The starting design is a 124-residue nanobody modelled against an HPr-family phosphocarrier protein from Succinatimonas hippei. It lays its CDR3 along a strand near the target's N-terminus, with side chains reaching across to a neighbouring helix.

Target sequence: MIEFSFRISDGKCIHTRPAGELAKLLSAFSSDVTIEHKNQVADGKNLMSLMSLNLRGGDVIKIQIHGTDEIKVQHQCEYFLLNNF

Starting nanobody: QVQLQESGGGLVQPGGSLRLSCAASGRTFSTYAMGWFRQAPGKGREFVASISHDGSLTDYTDSVKGRFTISRDNAKNTMYLQMNNLKPEDTATYYCARLLIWYRNSGNSIPDHWGQGTQVTVSS

Predicted structure:
Amino acid sequence: MIEFSFRISDGKCIHTRPAGELAKLLSAFSSDVTIEHKNQVADGKNLMSLMSLNLRGGDVIKIQIHGTDEIKVQHQCEYFLLNNF
Amino acid sequence: QVQLQESGGGLVQPGGSLRLSCAASGRTFSTYAMGWFRQAPGKGREFVASISHDGSLTDYTDSVKGRFTISRDNAKNTMYLQMNNLKPEDTATYYCARLLIWYRNSGNSIPDHWGQGTQVTVSS
């Protein structure tokens, strides 16, 4: 299992388009991906679950990745977060 | 622009202690994980210790466990490294770093800013 934290850039908020792109990206992989903020847990592959977190700039999220392809997901997830949030 | 400034380095005998400080500019210090890294002459920069944004979680490289303690005071925008029982192999330039991606159980965290470094020399 892979676990890391990420801080969302100050000028960003997570709205439908970037959340949908993230969910689509993660859905291409077999690993389970969860995203947590202040004890709320979201399914990283589910747009509505991600939107329920109400993420804004400065928020710190915890990402957990578990599965046979978790290393590939880690790299893709890092790249997406760094370039979009 | 964020700026990070290390202080507290110096020359110390083996077995001695030093406390490093890292002062951060700006209003967002309390939302960033932070780390200490070091670079000895002729070697790459290596992970020493890291701390979560609220200070609740810490991690250390094996060679410093039990001797070094990382801490932070978010009200003062400052991170610290207490270094006890120093050894000659601890001699290096020590850098503080602000971490954008933080891995608790490895030094593979991704920094977005570095300080200028402070020299620690442990010599008999």

All structures and effects described here come from computational assessment of the interface, and none from experiment. Residues are numbered sequentially along each chain, without an antibody scheme.

In the binder's CDR3, Leu100 and Trp102 make backbone-to-backbone hydrogen bonds with the target's Arg7 and Ser5, respectively, while Ile101 and Tyr103 each touch both strand and helix. From CDR1, Thr31 and Tyr32 converge on the target's Arg7, and His53 of CDR2 rests on the target's Val60. Each candidate is made from the best design so far, the incumbent, and compared with it.

The first candidate is T31D/I101N. The binder's Thr31 hydrogen-bonds to and lies against the target's Arg7, and Ile101 sits on the target's Phe4, Phe6, Glu78 and Leu82. The pair ranks far lower than the start, and the nanobody can no longer be placed reliably. A polar amide on that largely hydrophobic patch is a plausible cause, though the aspartate may contribute too.

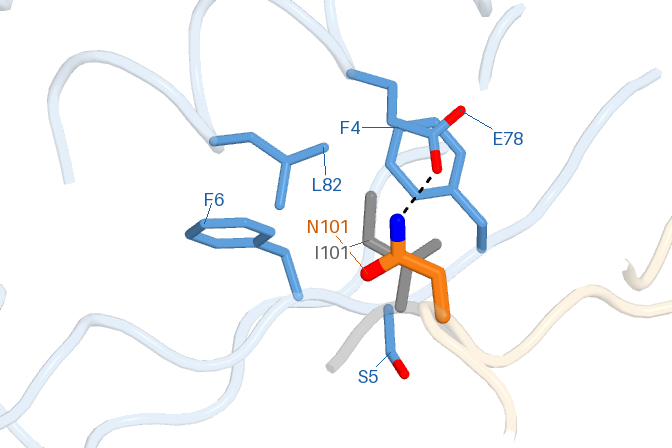
I101N is shown near the target's Phe4, Phe6, Glu78 and Leu82, with the old side chain in gray, the new one in orange and target residues in blue. The close-ups each come from a single predicted structure, whose polar contacts are dashed; some don't hold up in repeat predictions, and the text doesn't count them.

Y103S edits the binder's tyrosine that touches the target's Glu3, Phe4, Gln74 and Glu78 and hydrogen-bonds to the latter two. This candidate ranks far lower. Serine only grazes Glu3, Phe4 and Gln74, the hydrogen bonds disappear, and the binder's Trp102 stops packing against the target's Ser5. Serine keeps a hydroxyl, but it is probably too short to bridge strand and helix as the ring does.

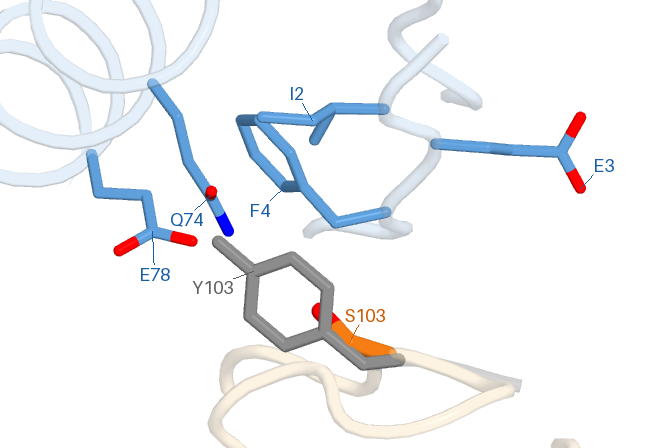
Y103S is drawn with the target's Ile2, Glu3, Phe4, Gln74 and Glu78.

T31I/Y32Q replaces both CDR1 residues that lean on and hydrogen-bond to the target's Arg7. It ranks far below the incumbent, with no dependable binding geometry. Isoleucine lacks threonine's hydroxyl and glutamine lacks tyrosine's ring, so either could loosen the modelled hold on the arginine.

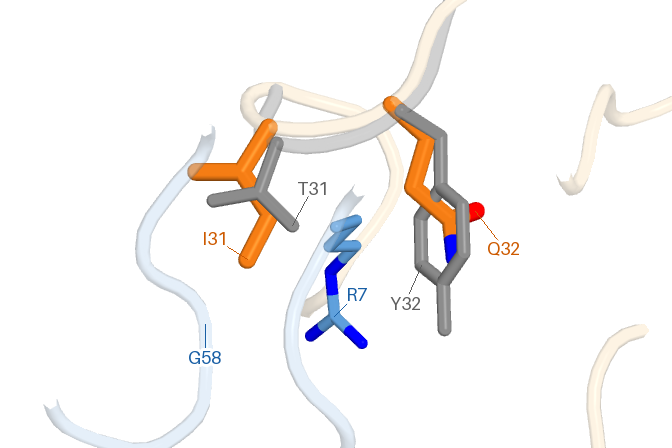
T31I/Y32Q is overlaid on the incumbent's pose beside the target's Arg7 and Gly58.

Y32V changes only the binder's tyrosine at the target's Arg7, leaving Thr31 in place. The ranking is again much lower, and the prediction settles on no clear arrangement. Here the loss belongs to position 32 alone. An aromatic ring offers arginine a broad face and a hydroxyl offers a polar partner; valine presumably suffers for having neither.

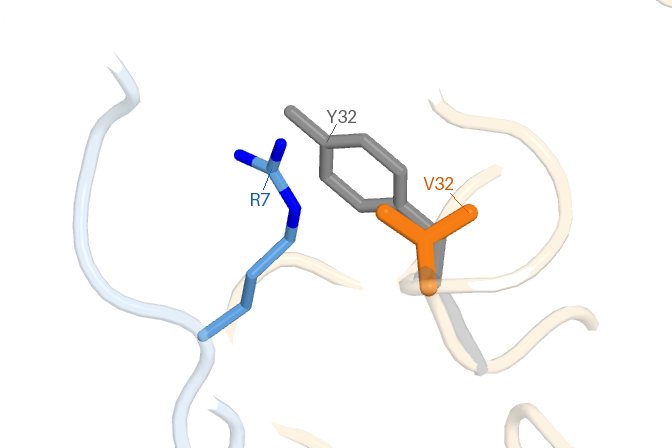
Y32V appears next to the target's Arg7.

Y32Q/Y103D edits two binder tyrosines, one at the target's Arg7 and the other spanning its Glu3, Phe4, Gln74 and Glu78. This combination ranks far lower and leaves the complex uncertain. Both rings are gone, and aspartate would bring a negative charge close to two target glutamates, but the share of each edit cannot be separated.

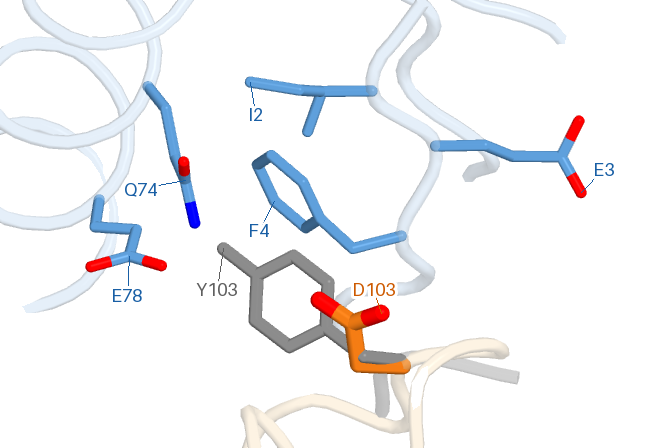
Y103D is superimposed on the incumbent's pose among the target's Glu3, Phe4, Gln74 and Glu78.

With I101Y, an aromatic residue takes the place of the binder's isoleucine on the target's Phe4, Phe6, Glu78 and Leu82. The candidate ranks far lower, without a trustworthy placement. A ring might seem a natural partner for two phenylalanines, but the flanking binder residues are tied to the target's backbone. That probably leaves little room for a larger side chain.

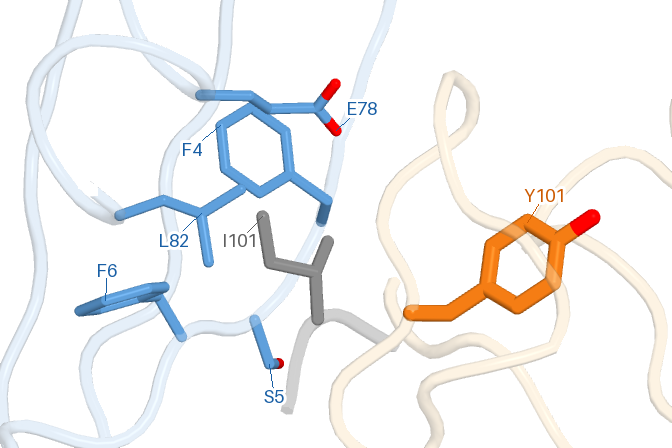
I101Y is shown against the target's Phe4, Ser5, Phe6, Glu78 and Leu82.

Next comes Y32G/L100F. The binder's Tyr32 engages the target's Arg7, while Leu100 bonds to that residue's backbone and touches the target's Phe6 and Leu82. Together the edits rank far lower, and no convincing complex emerges. Given the result for valine, removing the side chain at 32 could be enough to explain this, so little can be concluded about phenylalanine at 100.

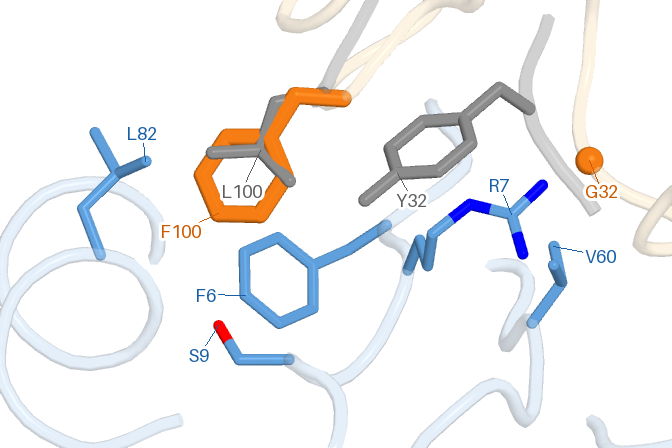
Y32G/L100F is drawn with the target's Phe6, Arg7, Ser9, Val60 and Leu82.

Y32R puts a long, basic side chain where the binder's tyrosine lies against and hydrogen-bonds to the target's Arg7. It too ranks far below the incumbent. The placement is too uncertain to read contacts from, but the likely costs are the missing ring and a positive charge set beside another.

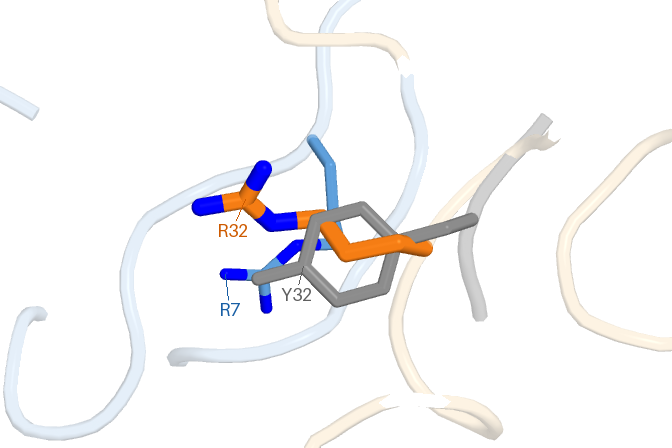
Y32R is seen beside the target's Arg7.

Y103H exchanges one ring for another at the binder position touching the target's Glu3, Phe4, Gln74 and Glu78. It ranks about level with the incumbent, so tyrosine stays. Histidine gives up the Glu3 contact but still rests on Phe4 and Gln74 and hydrogen-bonds to Gln74 and Glu78. Set beside serine, this suggests that the site calls for a flat ring with polar atoms able to reach the helix.

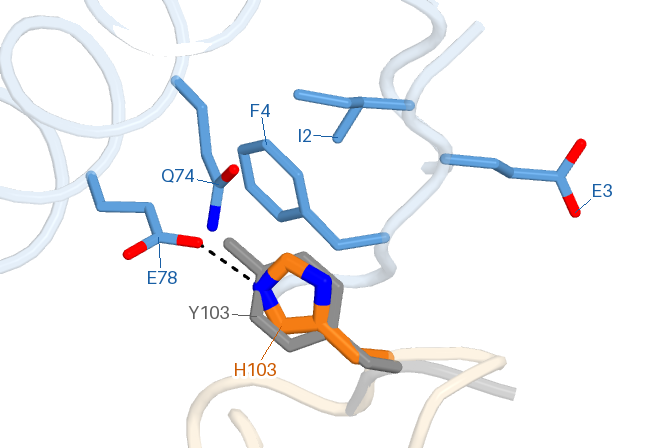
Y103H is shown among the target's Ile2, Glu3, Phe4, Gln74 and Glu78.

T31E/I110Y combines edits at the binder's Thr31, a partner of the target's Arg7, and at Ile110, a CDR3 residue that just brushes the target's Glu78 and Leu82. The result ranks far lower and has no reliable docked arrangement. Glutamate might be expected to pair with arginine, yet any such attraction fails to rescue this candidate. Its length, the bulk of tyrosine at 110, or both could be responsible.

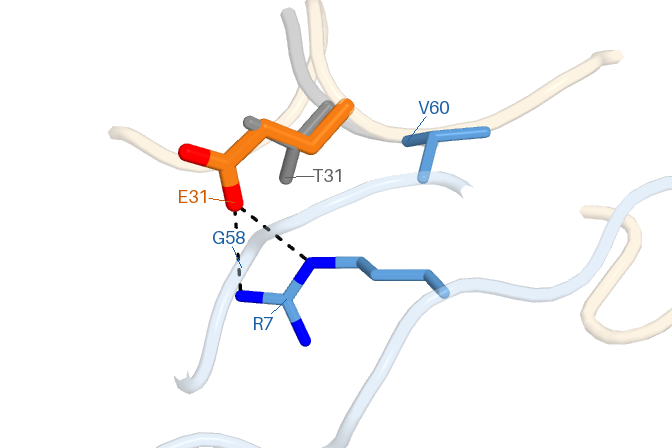
T31E is drawn near the target's Arg7, Gly58 and Val60.

T31N substitutes a small neutral amide for the binder's threonine at the target's Arg7. Even this modest edit ranks far lower, leaving the nanobody's position unresolved. Polarity alone is evidently insufficient, and the hydrogen bond may depend on a geometry that asparagine does not reproduce.

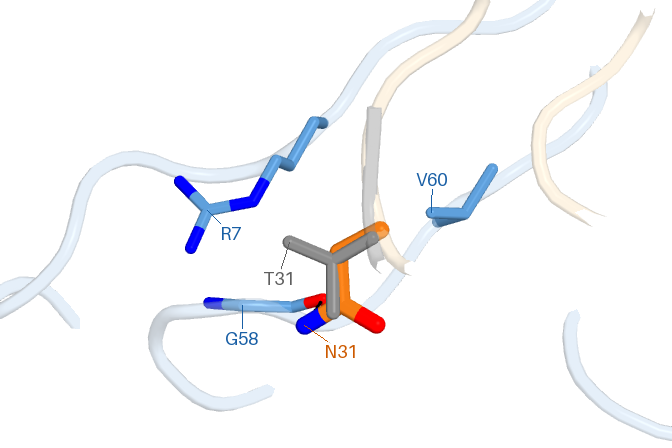
T31N appears with the target's Arg7, Gly58 and Val60.

Y32R/Y103D introduces charges at the binder's tyrosine on the target's Arg7 and at the one bonded to the target's Gln74 and Glu78. It ranks much lower, again without a well-defined complex. Each new residue would face a charge of its own sign. Since Y32R causes a large drop by itself, however, this is no independent test of the aspartate.

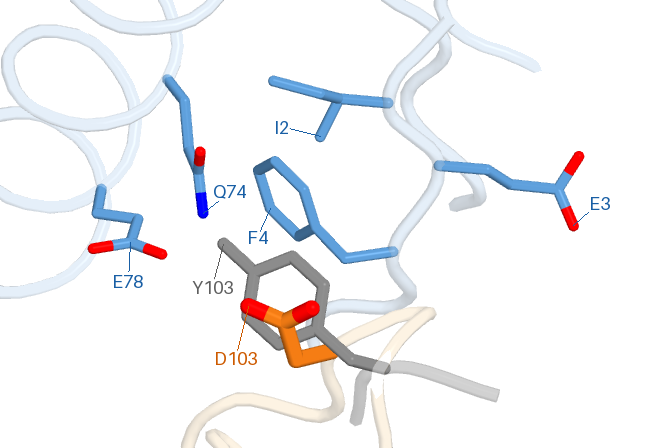
Y103D is laid onto the incumbent's pose with the target's Glu3, Phe4, Gln74 and Glu78.

L100I moves the branch point of the binder's leucine, which touches the target's Phe6 and Leu82 and pairs with the backbone of its Arg7. This candidate ranks higher and becomes the incumbent. Ile100 keeps the backbone hydrogen bond and the Leu82 contact but no longer packs against Phe6, so the contacts do not explain the gain. One possibility is that a beta-branched residue, which tends to favor an extended backbone, steadies this stretch of CDR3 along the target's strand.

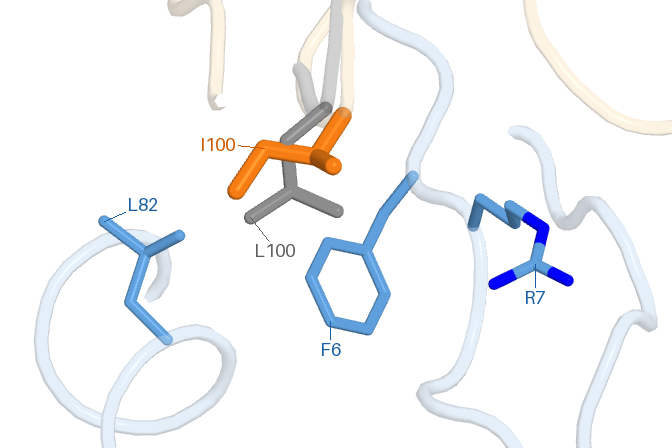
L100I is shown with the target's Phe6, Arg7 and Leu82.

With Ile100 carried forward, I101R replaces the binder's isoleucine on the target's Phe4, Phe6, Glu78 and Leu82. The ranking falls far lower, and the prediction offers no secure placement. Arginine could in principle reach Glu78, but most of its surroundings would be hydrophobic. As with tyrosine, a large side chain with a polar end seems ill suited here.

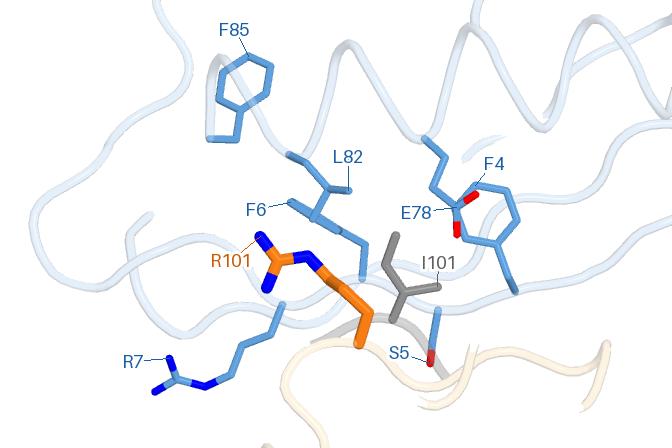
I101R is drawn among the target's Phe4, Phe6, Glu78, Leu82 and Phe85.

I101V/W102Q shortens that same binder isoleucine and replaces the adjacent tryptophan, which lies on the target's Ser5 and bonds to its backbone. The pair ranks higher, and both edits join Ile100 in the incumbent. Val101 now packs only against the target's Phe4, and Gln102 retains just the backbone bond to Ser5. The gains appear further along the binder's loop: Tyr103 picks up the target's Ile2, while Arg104 settles against the target's Glu3 and forms a backbone-to-backbone hydrogen bond with it. Smaller side chains may let CDR3 follow the strand for longer, although neither edit can be credited separately.

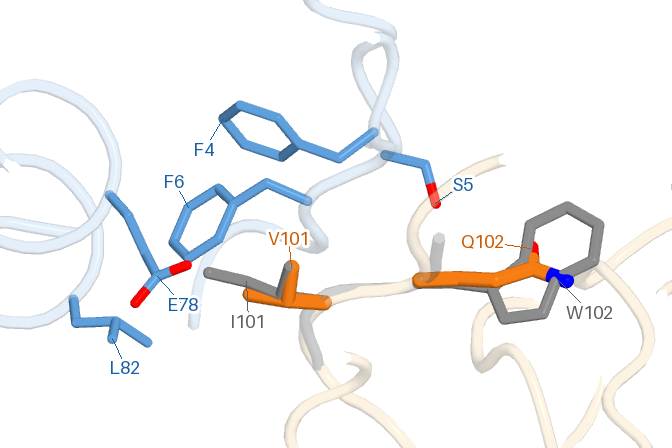
I101V/W102Q is shown beside the target's Phe4, Ser5, Phe6, Glu78 and Leu82.

Y103R acts on the binder's tyrosine that now touches the target's Ile2, Phe4, Gln74 and Glu78, still hydrogen-bonding to the latter two. It ranks far lower than the new incumbent, with no credible arrangement of the two chains. Despite the nearby glutamate, a flexible, positively charged side chain apparently cannot stand in for the ring that tyrosine and histidine share.

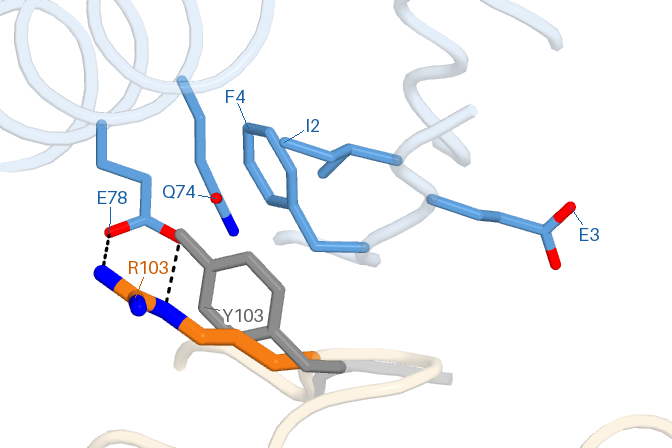
Y103R appears among the target's Ile2, Glu3, Phe4, Gln74 and Glu78.

Y32M places a flexible hydrophobic residue where the binder's tyrosine contacts and hydrogen-bonds to the target's Arg7. This ranks far lower, and the binding mode becomes uncertain. Valine, arginine and methionine have now each lost as single edits, which points to a need for tyrosine's ring, its hydroxyl or both.

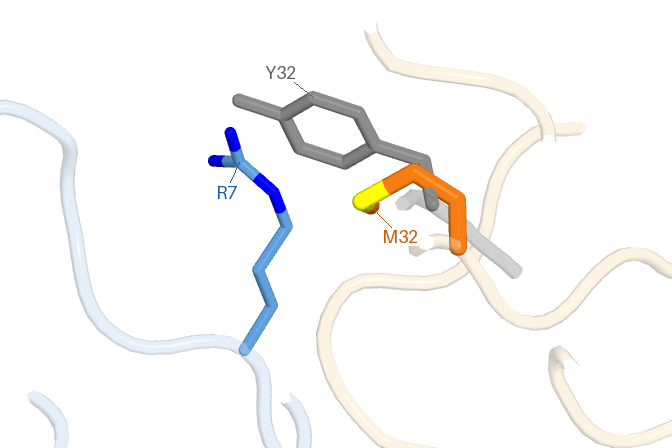
Y32M is drawn next to the target's Arg7.

T31Q swaps the binder's threonine, bonded to and resting on the target's Arg7, for a long amide. It ranks lower than the incumbent. Gln31 keeps both kinds of contact with Arg7 and adds one with the target's Gly58, so the contacts alone do not account for the decline. Ordering a more flexible side chain may carry a cost. The drop is milder than for asparagine, though the two are tried on different incumbents.

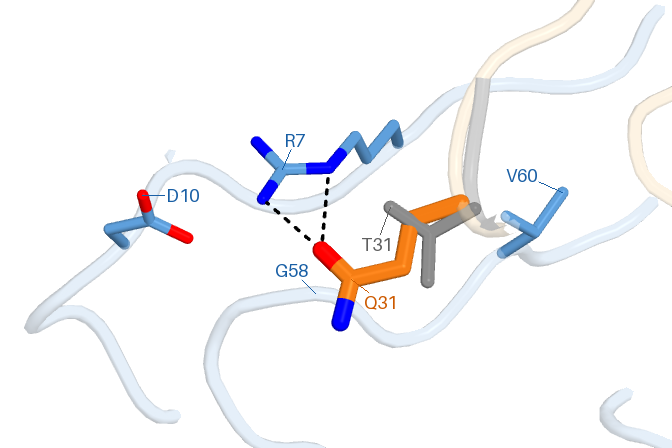
T31Q is shown with the target's Arg7, Asp10, Gly58 and Val60.

I110V trims one carbon from the binder's Ile110, which in this incumbent lies against the target's Glu78. The candidate ranks higher and takes over as incumbent. Val110 rests on the target's Leu82 instead, and trading a charged neighbour for a hydrophobic one plausibly suits an aliphatic side chain better.

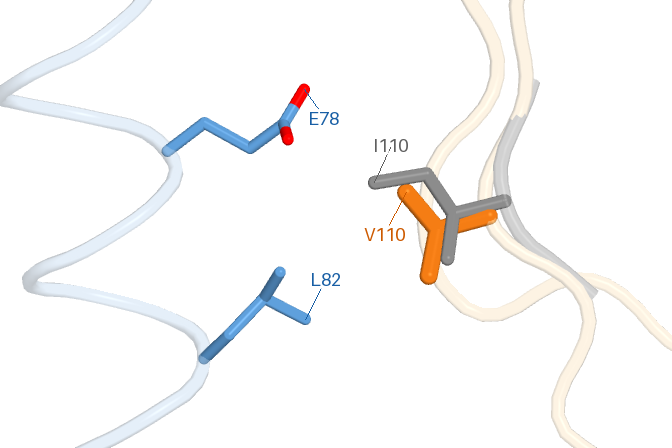
I110V is seen beside the target's Glu78 and Leu82.

The best design overall carries L100I/I101V/W102Q/I110V, all in CDR3. It ranks far higher than the start, and its interface is predicted with confidence, including a salt bridge between the binder's unedited Arg104 and the target's Glu3.

Final nanobody: QVQLQESGGGLVQPGGSLRLSCAASGRTFSTYAMGWFRQAPGKGREFVASISHDGSLTDYTDSVKGRFTISRDNAKNTMYLQMNNLKPEDTATYYCARLIVQYRNSGNSVPDHWGQGTQVTVSS

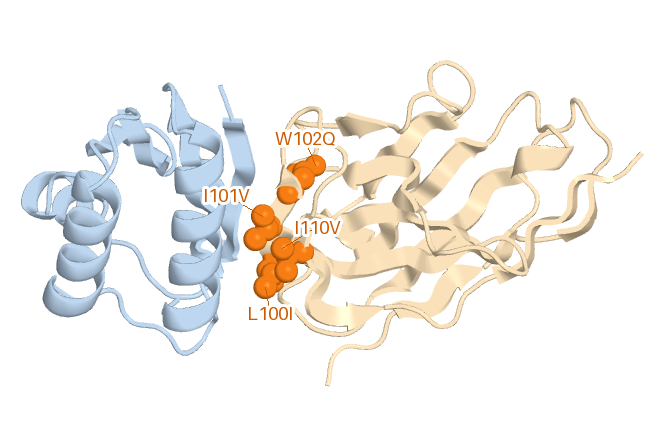
The whole final complex is shown with the target in pale blue, the binder in pale orange and the side chains that differ from the start as orange spheres.

For this target, the predictions favor a CDR3 that pairs with the N-terminal strand, with binder positions 100, 102 and 104 making backbone hydrogen bonds to the target's Arg7, Ser5 and Glu3. They favor compact, beta-branched hydrophobic residues alongside that pairing: isoleucine at 100 and valine at 110 on the target's Leu82, and valine at 101, tested together with glutamine at 102, on its Phe4. Binder position 103 is best served by a polar ring, tyrosine or histidine, that reaches the target's Gln74 and Glu78. In CDR1, Thr31 and Tyr32 are preferred around the target's Arg7 over every replacement tried. The binder's His53 and Arg104 also make contacts, but no edit tests them.

The predictions disfavor bulky or polar residues at binder position 101, losing the ring at 32 or 103, and adding a charge merely because an opposite one lies nearby. Among these candidates, the better modelled interfaces keep the polar anchors and use side chains of equal or smaller size where CDR3 meets the strand and helix.